Mutating a helical minibinder against a bacterial DUF4240 domain-containing protein

Target sequence: MTTDAPTALLPTAADEARFWALIESAWAGLGPEPAAIRLALLHRTPETGEESLYALDPWLEPFLERLRAASAGLSAQDLTDLDRVLERKLFDIDRQDIHEFTDGSDDGFLYARGFIVAAGREFYQAVQARPELAIMDAECEAMCYLFSHLHRERFGAHPRTGSGISRETCSNRAGWPS

Starting binder, 73 residues: SEIEELDALLKELRAEYFTIKKELRQAIKEREDPAVIRALREALREVAAEIISTYADKDRAEEEEEEEEEEEQ

Modelled complex:
């Protein structure tokens, strides 16, 4: 028993900026078409065709390849710091009101949150403010674990982020009021 | 024109991608045979590659039209 548990670590502003910069750099390397698609997702309306909701999907695998390549030289501590950011970003959108616009399963919602992160900071912030922008059936499981998996592949263990939070659905109690 | 043909092809490819994506989601939801799920994922990768290649072709065709218009002025 201990009442002196360490304070949970929060991402620093610098690590958050680096996190988003890595994501943007990976998209920028794929040319103008994914950029146009990401902008269109930000401005979509209820009239937006169902087919166009998946327009970014074909680009996710190339995006992940570039993100992994950009992360290849990062230290174990760098990957841990970035995974701490990722944990927090997934946790912060673990909310019932966002969930209503995505797949109803627990794993499906986690992977939908991965897509929201992968689509970049602007889309992420937009969904936080306007949950209806979340896209049913848009998923990116690999984004949810990207830095954790790189850390394990390169250093033989999962990172110890010290965050005290979980990326699992419903772990953010404040986001699930009933 | 070449751009019109490429746009028509993109429309067909995106519709195909959407159809396969729905099949994959249903197969995962119903916990179908892993071999079926793997085949659907592979089909998605193939269509995604065609979509990306077609956009590259369209970008090239648009650059060629811009160059021709500039030369004609």
């Amino acid at each position: 028993m201990t009442t002196d548990a360490p304070t949970a670590l929060l991402p620093t502003a610098a690590d958050e900026a680096r996190f988003w910069a890595l994501i943007e750099s990976a998209w920028a390397g794929l040319g103008p078409e994914p950029a146009a698609i990401r902008l269109a997702l930000l401005h979509r309306t209820p009239e937006t065709g169902e087919e166009s909701l998946y327009a970014l999907d074909p680009w996710l695998e190339p995006f992940l390849e570039r993100l992994r390549a950009a992360s290849a030289g990062l230290s174990a501590q760098d990957l841990t710091d970035l995974d701490r950011v990722l944990e927090r970003k997934l946790f912060d959108i673990d909310r019932q009101d966002i969930h209503e616009f995505t797949d109803g399963s627990d794993d499906g919602f986690l992977y939908a949150r991965g897509f929201i992160v992968a689509a970049g900071r602007e889309f992420y912030q937009a969904v936080q403010a306007r949950p209806e922008l979340a896209i049913m059936d848009a998923e990116c499981e690999a984004m949810c674990y990207l830095f954790s998996h790189l850390h394990r592949e390169r250093f033989g263990a999962h990172p110890r982020t010290g965050s005290g939070i979980s990326r699992e659905t419903c772990s953010n109690r404040a986001g699930w009021p009933s | 024109s070449e751009i019109e043909e490429l746009d028509a092809l993109l429309k067909e490819l995106r519709a195909e991608y959407f159809t396969i994506k729905k099949e994959l989601r249903q197969a995962i939801k119903e916990r179908e045979d892993p071999a079926v799920i793997r085949a659907l994922r592979e089909a998605l990768r193939e269509v995604a590659a065609e979509i990306i290649s077609t956009y590259a072709d369209k970008d090239r065709a648009e650059e060629e039209e811009e160059e021709e218009e500039e030369e004609e002025q």

The site on this DUF4240 protein was mostly helical and strongly acidic. The target's Tyr54, Pro58 and Trp59 offered packing surfaces among the carboxylates of Glu33, Glu50, Glu51 and Asp57, while loops supplied Asp103, Asp137 and Glu139. The binder faced it with two helices. All structures were computed, so every effect on binding is a prediction, not a measurement. Each mutant was compared with the reference, the best design so far, initially the starting binder.

The first mutation, K21F, replaced a helix 1 lysine that formed a salt bridge with the target's Asp57. Predicted affinity decreased sharply, and no reliable pose emerged. Phenylalanine cannot pair with a carboxylate, so losing the bridge probably mattered.

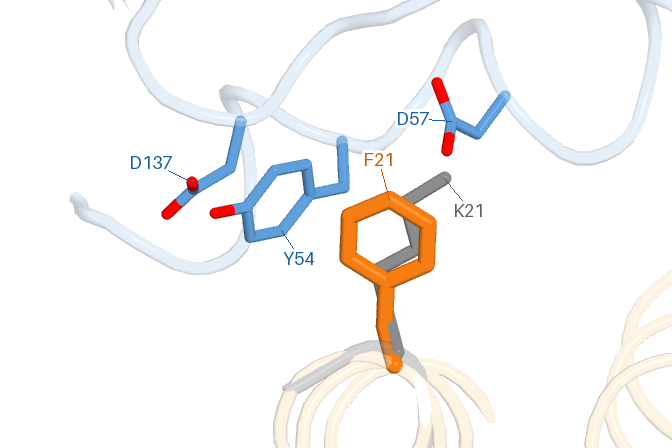
K21F is overlaid on the reference pose, with the old side chain gray, the new one orange, and target Tyr54, Asp57 and Asp137 blue. Here and below, any dashes link polar atoms that lie close in one sampled model; the text counts only contacts that most of the models share.

On helix 2, Y55R changed a tyrosine lying against the target's Glu33 and Trp59. The modelled interaction got far weaker, leaving the binder's placement uncertain. Although arginine could complement Glu33, nonpolar contact with Trp59 seemed more valuable.

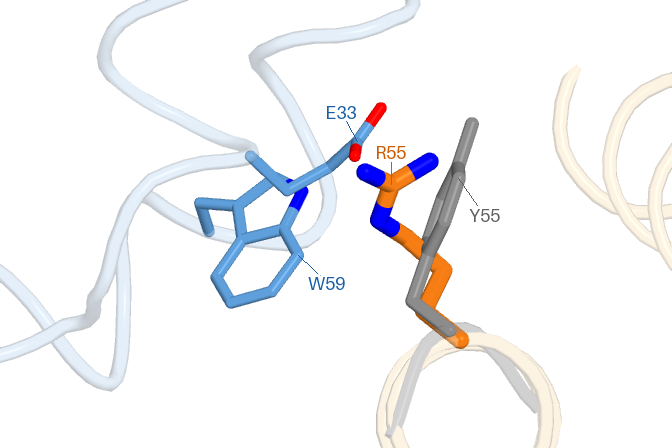
Y55R is overlaid on the reference pose beside target Glu33 and Trp59.

Y17E and F18Y altered neighbouring helix 1 rings, the first resting on the target's Asp57 and Pro58, the second on Glu50 and Tyr54. By the model, this mutant was much less likely to bind. No clear pose formed. Glutamate may have repelled Asp57, though neither mutation was tested alone.

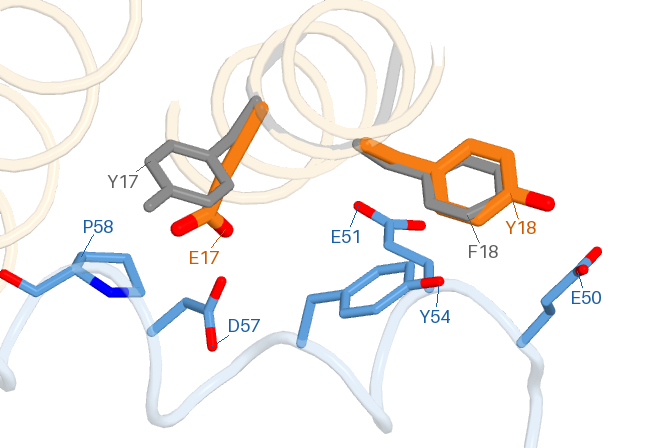
Y17E and F18Y are overlaid near target Glu50, Tyr54, Asp57 and Pro58.

K11R changed a helix 1 lysine without lasting contacts, while Y17I replaced the ring over the target's Asp57 and Pro58. Predicted affinity fell steeply, with no dependable pose. Isoleucine perhaps covered the proline less well than a flat ring did.

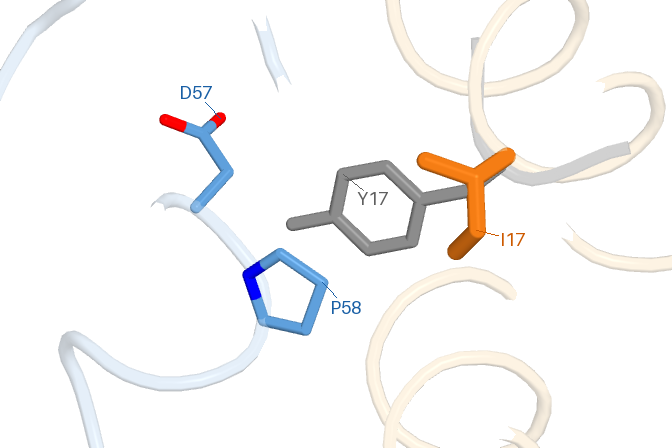
Y17I is overlaid beside target Asp57 and Pro58.

The next mutant combined R14Y, Y17D, F18M and I52T. The binder's Arg14 had no regular partner, Tyr17 and Phe18 packed as before, and Ile52 on helix 2 touched the target's Trp59. The modelled interaction weakened greatly and lacked a settled pose. Removing two rings, adding an acid and making position 52 more polar could each have contributed.

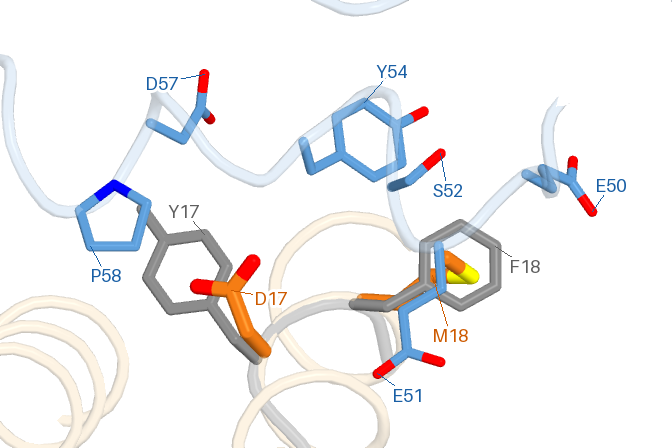
Y17D and F18M are overlaid near target Glu50, Tyr54, Asp57 and Pro58.

I52V alone trimmed one carbon from the isoleucine against the target's Trp59. Predicted affinity dropped far, and the binder could not be placed reliably. The contacts did not explain so large an effect.

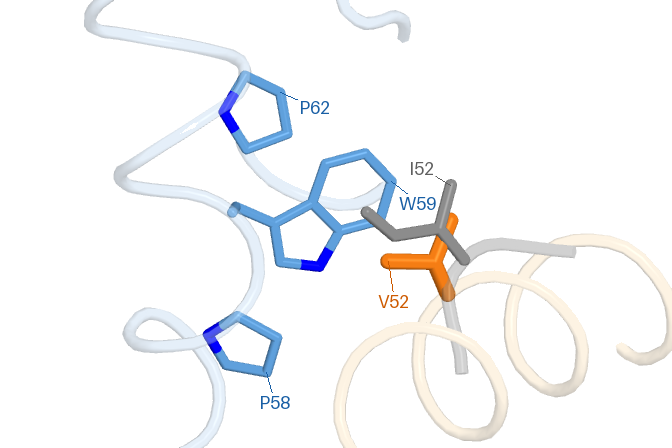
I52V is shown with target Pro58, Trp59 and Pro62.

A15S added a hydroxyl to a helix 1 alanine that grazed the target's Glu51. Predicted affinity increased, and this mutant became the reference. Ser15 hydrogen-bonded to Glu51, and the binder's Asp59 no longer sat close to the like-charged target Glu33. Either effect may have helped.

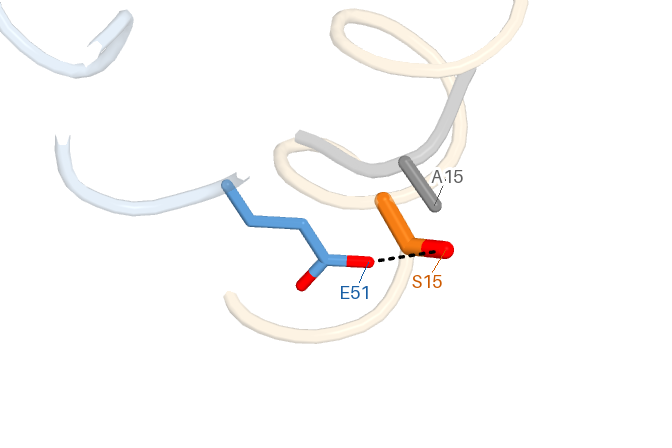
A15S is shown with target Glu51.

F18H exchanged the ring that now lay against the target's Glu50, Glu51 and Tyr54. The model made binding much less likely and gave no convincing pose. Histidine, smaller and more polar, probably packed poorly there.

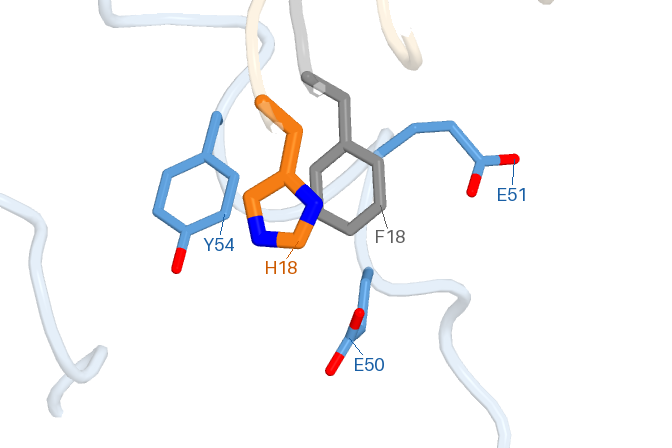
F18H appears among target Glu50, Glu51 and Tyr54.

R45L and I52E changed two helix 2 residues, an arginine brushing the target's Glu61 and the isoleucine against Trp59 and Pro62. The modelled interaction got much weaker, with no defined pose. A plausible cause was the carboxylate placed on a nonpolar patch of an already acidic site.

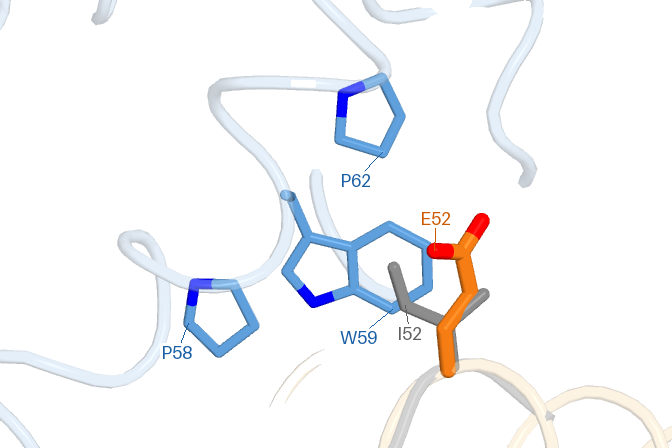
I52E is overlaid beside target Pro58, Trp59 and Pro62.

R45F replaced that same arginine, and A48Q enlarged a helix 2 alanine sitting on the target's Pro58. A large decrease in predicted affinity followed, and the pose was unresolved. Glutamine may not have fitted, although the phenylalanine could also have been responsible.

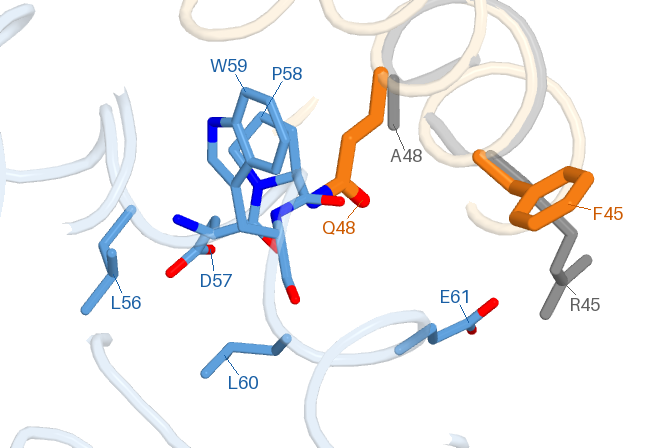
R45F and A48Q are overlaid near target Asp57, Pro58, Trp59 and Glu61.

I52V was then made with Ser15 present, shortening the side chain against the target's Trp59 and Pro62. This time the modelled interaction got stronger, and the mutation was kept. Val52 nestled against the target's Pro58 and Trp59. The two I52V mutants differed only at position 15, so perhaps serine steadied the interface enough for valine to settle. A mutation's predicted effect can reverse with its background.

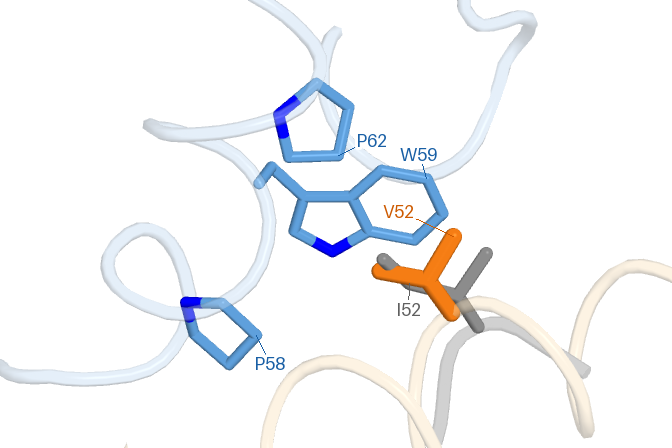
I52V appears beside target Pro58, Trp59 and Pro62.

Y55V removed the ring against the target's Glu33 and Trp59, while K58R changed an unengaged helix 2 lysine. Predicted affinity rose, and both mutations entered the reference. Val55 retained the tyrosine's partners, Arg58 made no lasting contact, and the binder's Arg14 gained a salt bridge to Glu33. A smaller nonpolar residue may have opened access to that glutamate, but the mutations were not separated.

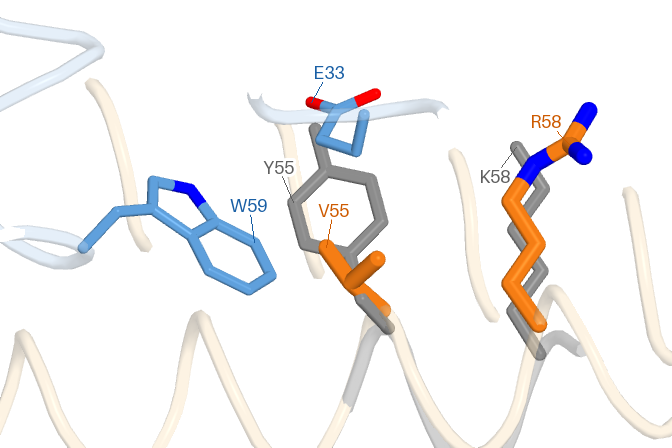
Y55V and K58R are shown with target Glu33 and Trp59.

R14Y, Q26R, R45K and D59R came together. The binder's Arg14 had bridged to the target's Glu33, Gln26 and Arg45 had no consistent partners, and Asp59 skimmed the target's Pro32. Predicted affinity was essentially unchanged, so the reference stayed. Tyr14 hydrogen-bonded to the target's Glu33 and Trp59 and lay against Glu33, Ile37 and Ala55, while the other new residues made little or no contact. Elsewhere in the binder, Ser15 regained its lapsed bond to Glu51, Ile51 reached Trp59, and Val52 lost contact with Pro62. The added contacts brought no net benefit, for no evident reason.

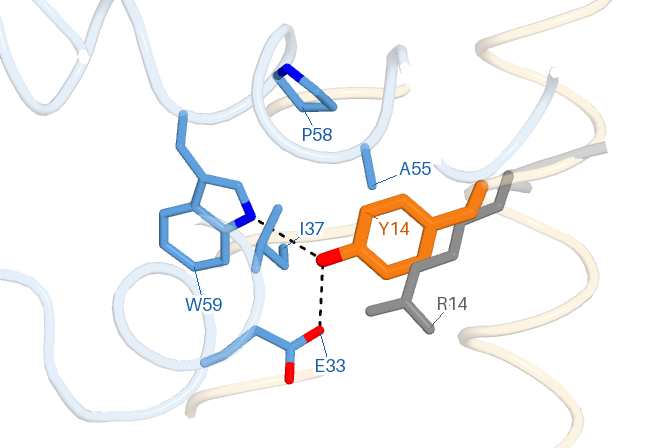
R14Y is shown with target Glu33, Ile37, Ala55 and Trp59.

I51F and V55F put rings on helix 2, where Ile51 touched the target's Pro58 and Val55 its Glu33 and Trp59. By the model, binding became far less likely, with no trustworthy pose. Position 55 had accommodated tyrosine earlier, so crowding from Phe51, or from both rings together, seemed plausible.

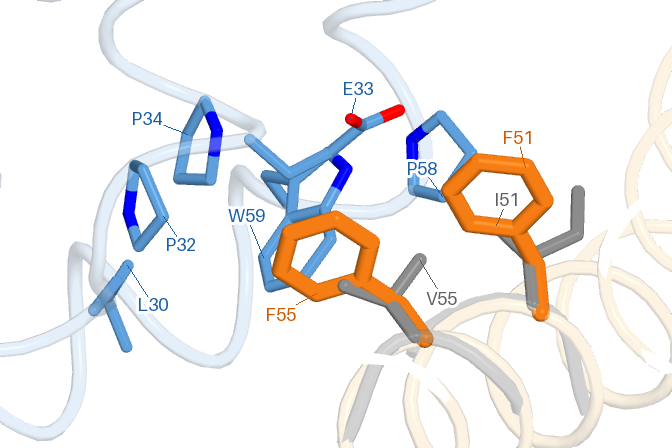
I51F and V55F are overlaid near target Glu33, Pro58 and Trp59.

Another mutant carried R14Y, F18Y, R25K and K29R, all on helix 1. Arg14 had paired with the target's Glu33, and Phe18 had rested on its Glu50, Glu51 and Tyr54. Arg25 had bridged to the target's Asp137 and hydrogen-bonded to Tyr54, while Lys29 had no stable partner. The modelled interaction strengthened, and all four mutations were kept.

Tyr14 again hydrogen-bonded to the target's Glu33 and Trp59, and Tyr18 preserved the ring packing while adding a hydrogen bond to Glu50. Lys25 formed salt bridges with the target's Asp103, Asp137 and Glu139, whereas Arg29 stayed unengaged. The binder's Arg58 now paired with Glu33, its Ser15 with Glu51 and its Ile51 with Trp59, although Lys21 lost packing against Tyr54 and Val52 against Pro62. Since Tyr14 had also appeared in a neutral mutant, Tyr18 and Lys25 were plausible contributors, but no mutation was isolated.

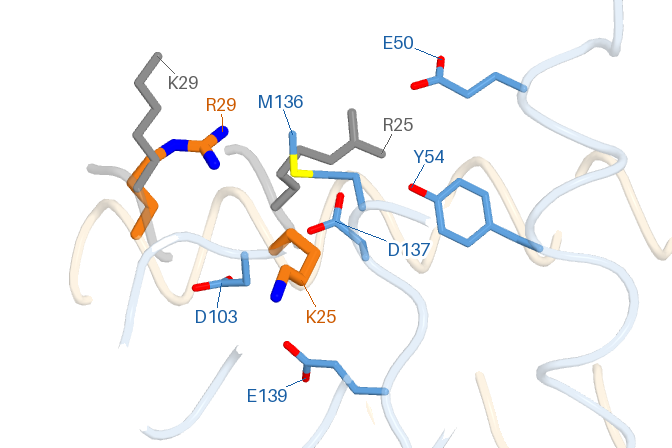
R25K and K29R are shown with target Tyr54, Asp103, Asp137 and Glu139.

That mutant was the best overall, with predicted affinity far above the starting binder's. It carried R14Y, A15S, F18Y, R25K, K29R, I52V, Y55V and K58R.

Final binder: SEIEELDALLKELYSEYYTIKKELKQAIREREDPAVIRALREALREVAAEIVSTVADRDRAEEEEEEEEEEEQ

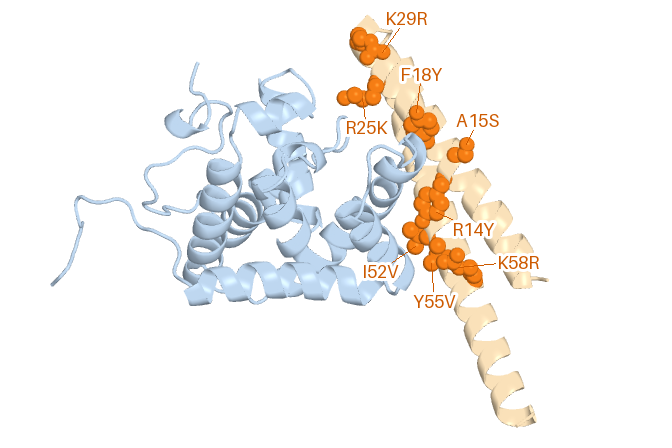
The final complex shows the target in pale blue, the binder in pale orange, and side chains differing from the start as orange spheres.

The predictions favored a binder that met this target's acids with positive charges and hydroxyls. On helix 1, that meant Lys21 for the target's Asp57, a basic residue at 25 for the acidic loops, and Ser15 for Glu51. Tyrosines at binder positions 14, 17 and 18 combined packing with hydrogen bonds to the target's Glu33, Asp57 and Glu50, respectively. On helix 2, the predictions favored compact nonpolar side chains at 48, 51, 52 and 55 over the target's Pro58 and Trp59, with the binder's Arg58 beside Glu33.

They disfavored trading Lys21 for phenylalanine, or placing histidine at 18 or arginine at 55. Less certainly, because those mutations came in groups, they argued against replacing Tyr17, putting acids at 17 or 52, and adding bulk at 48 or 51.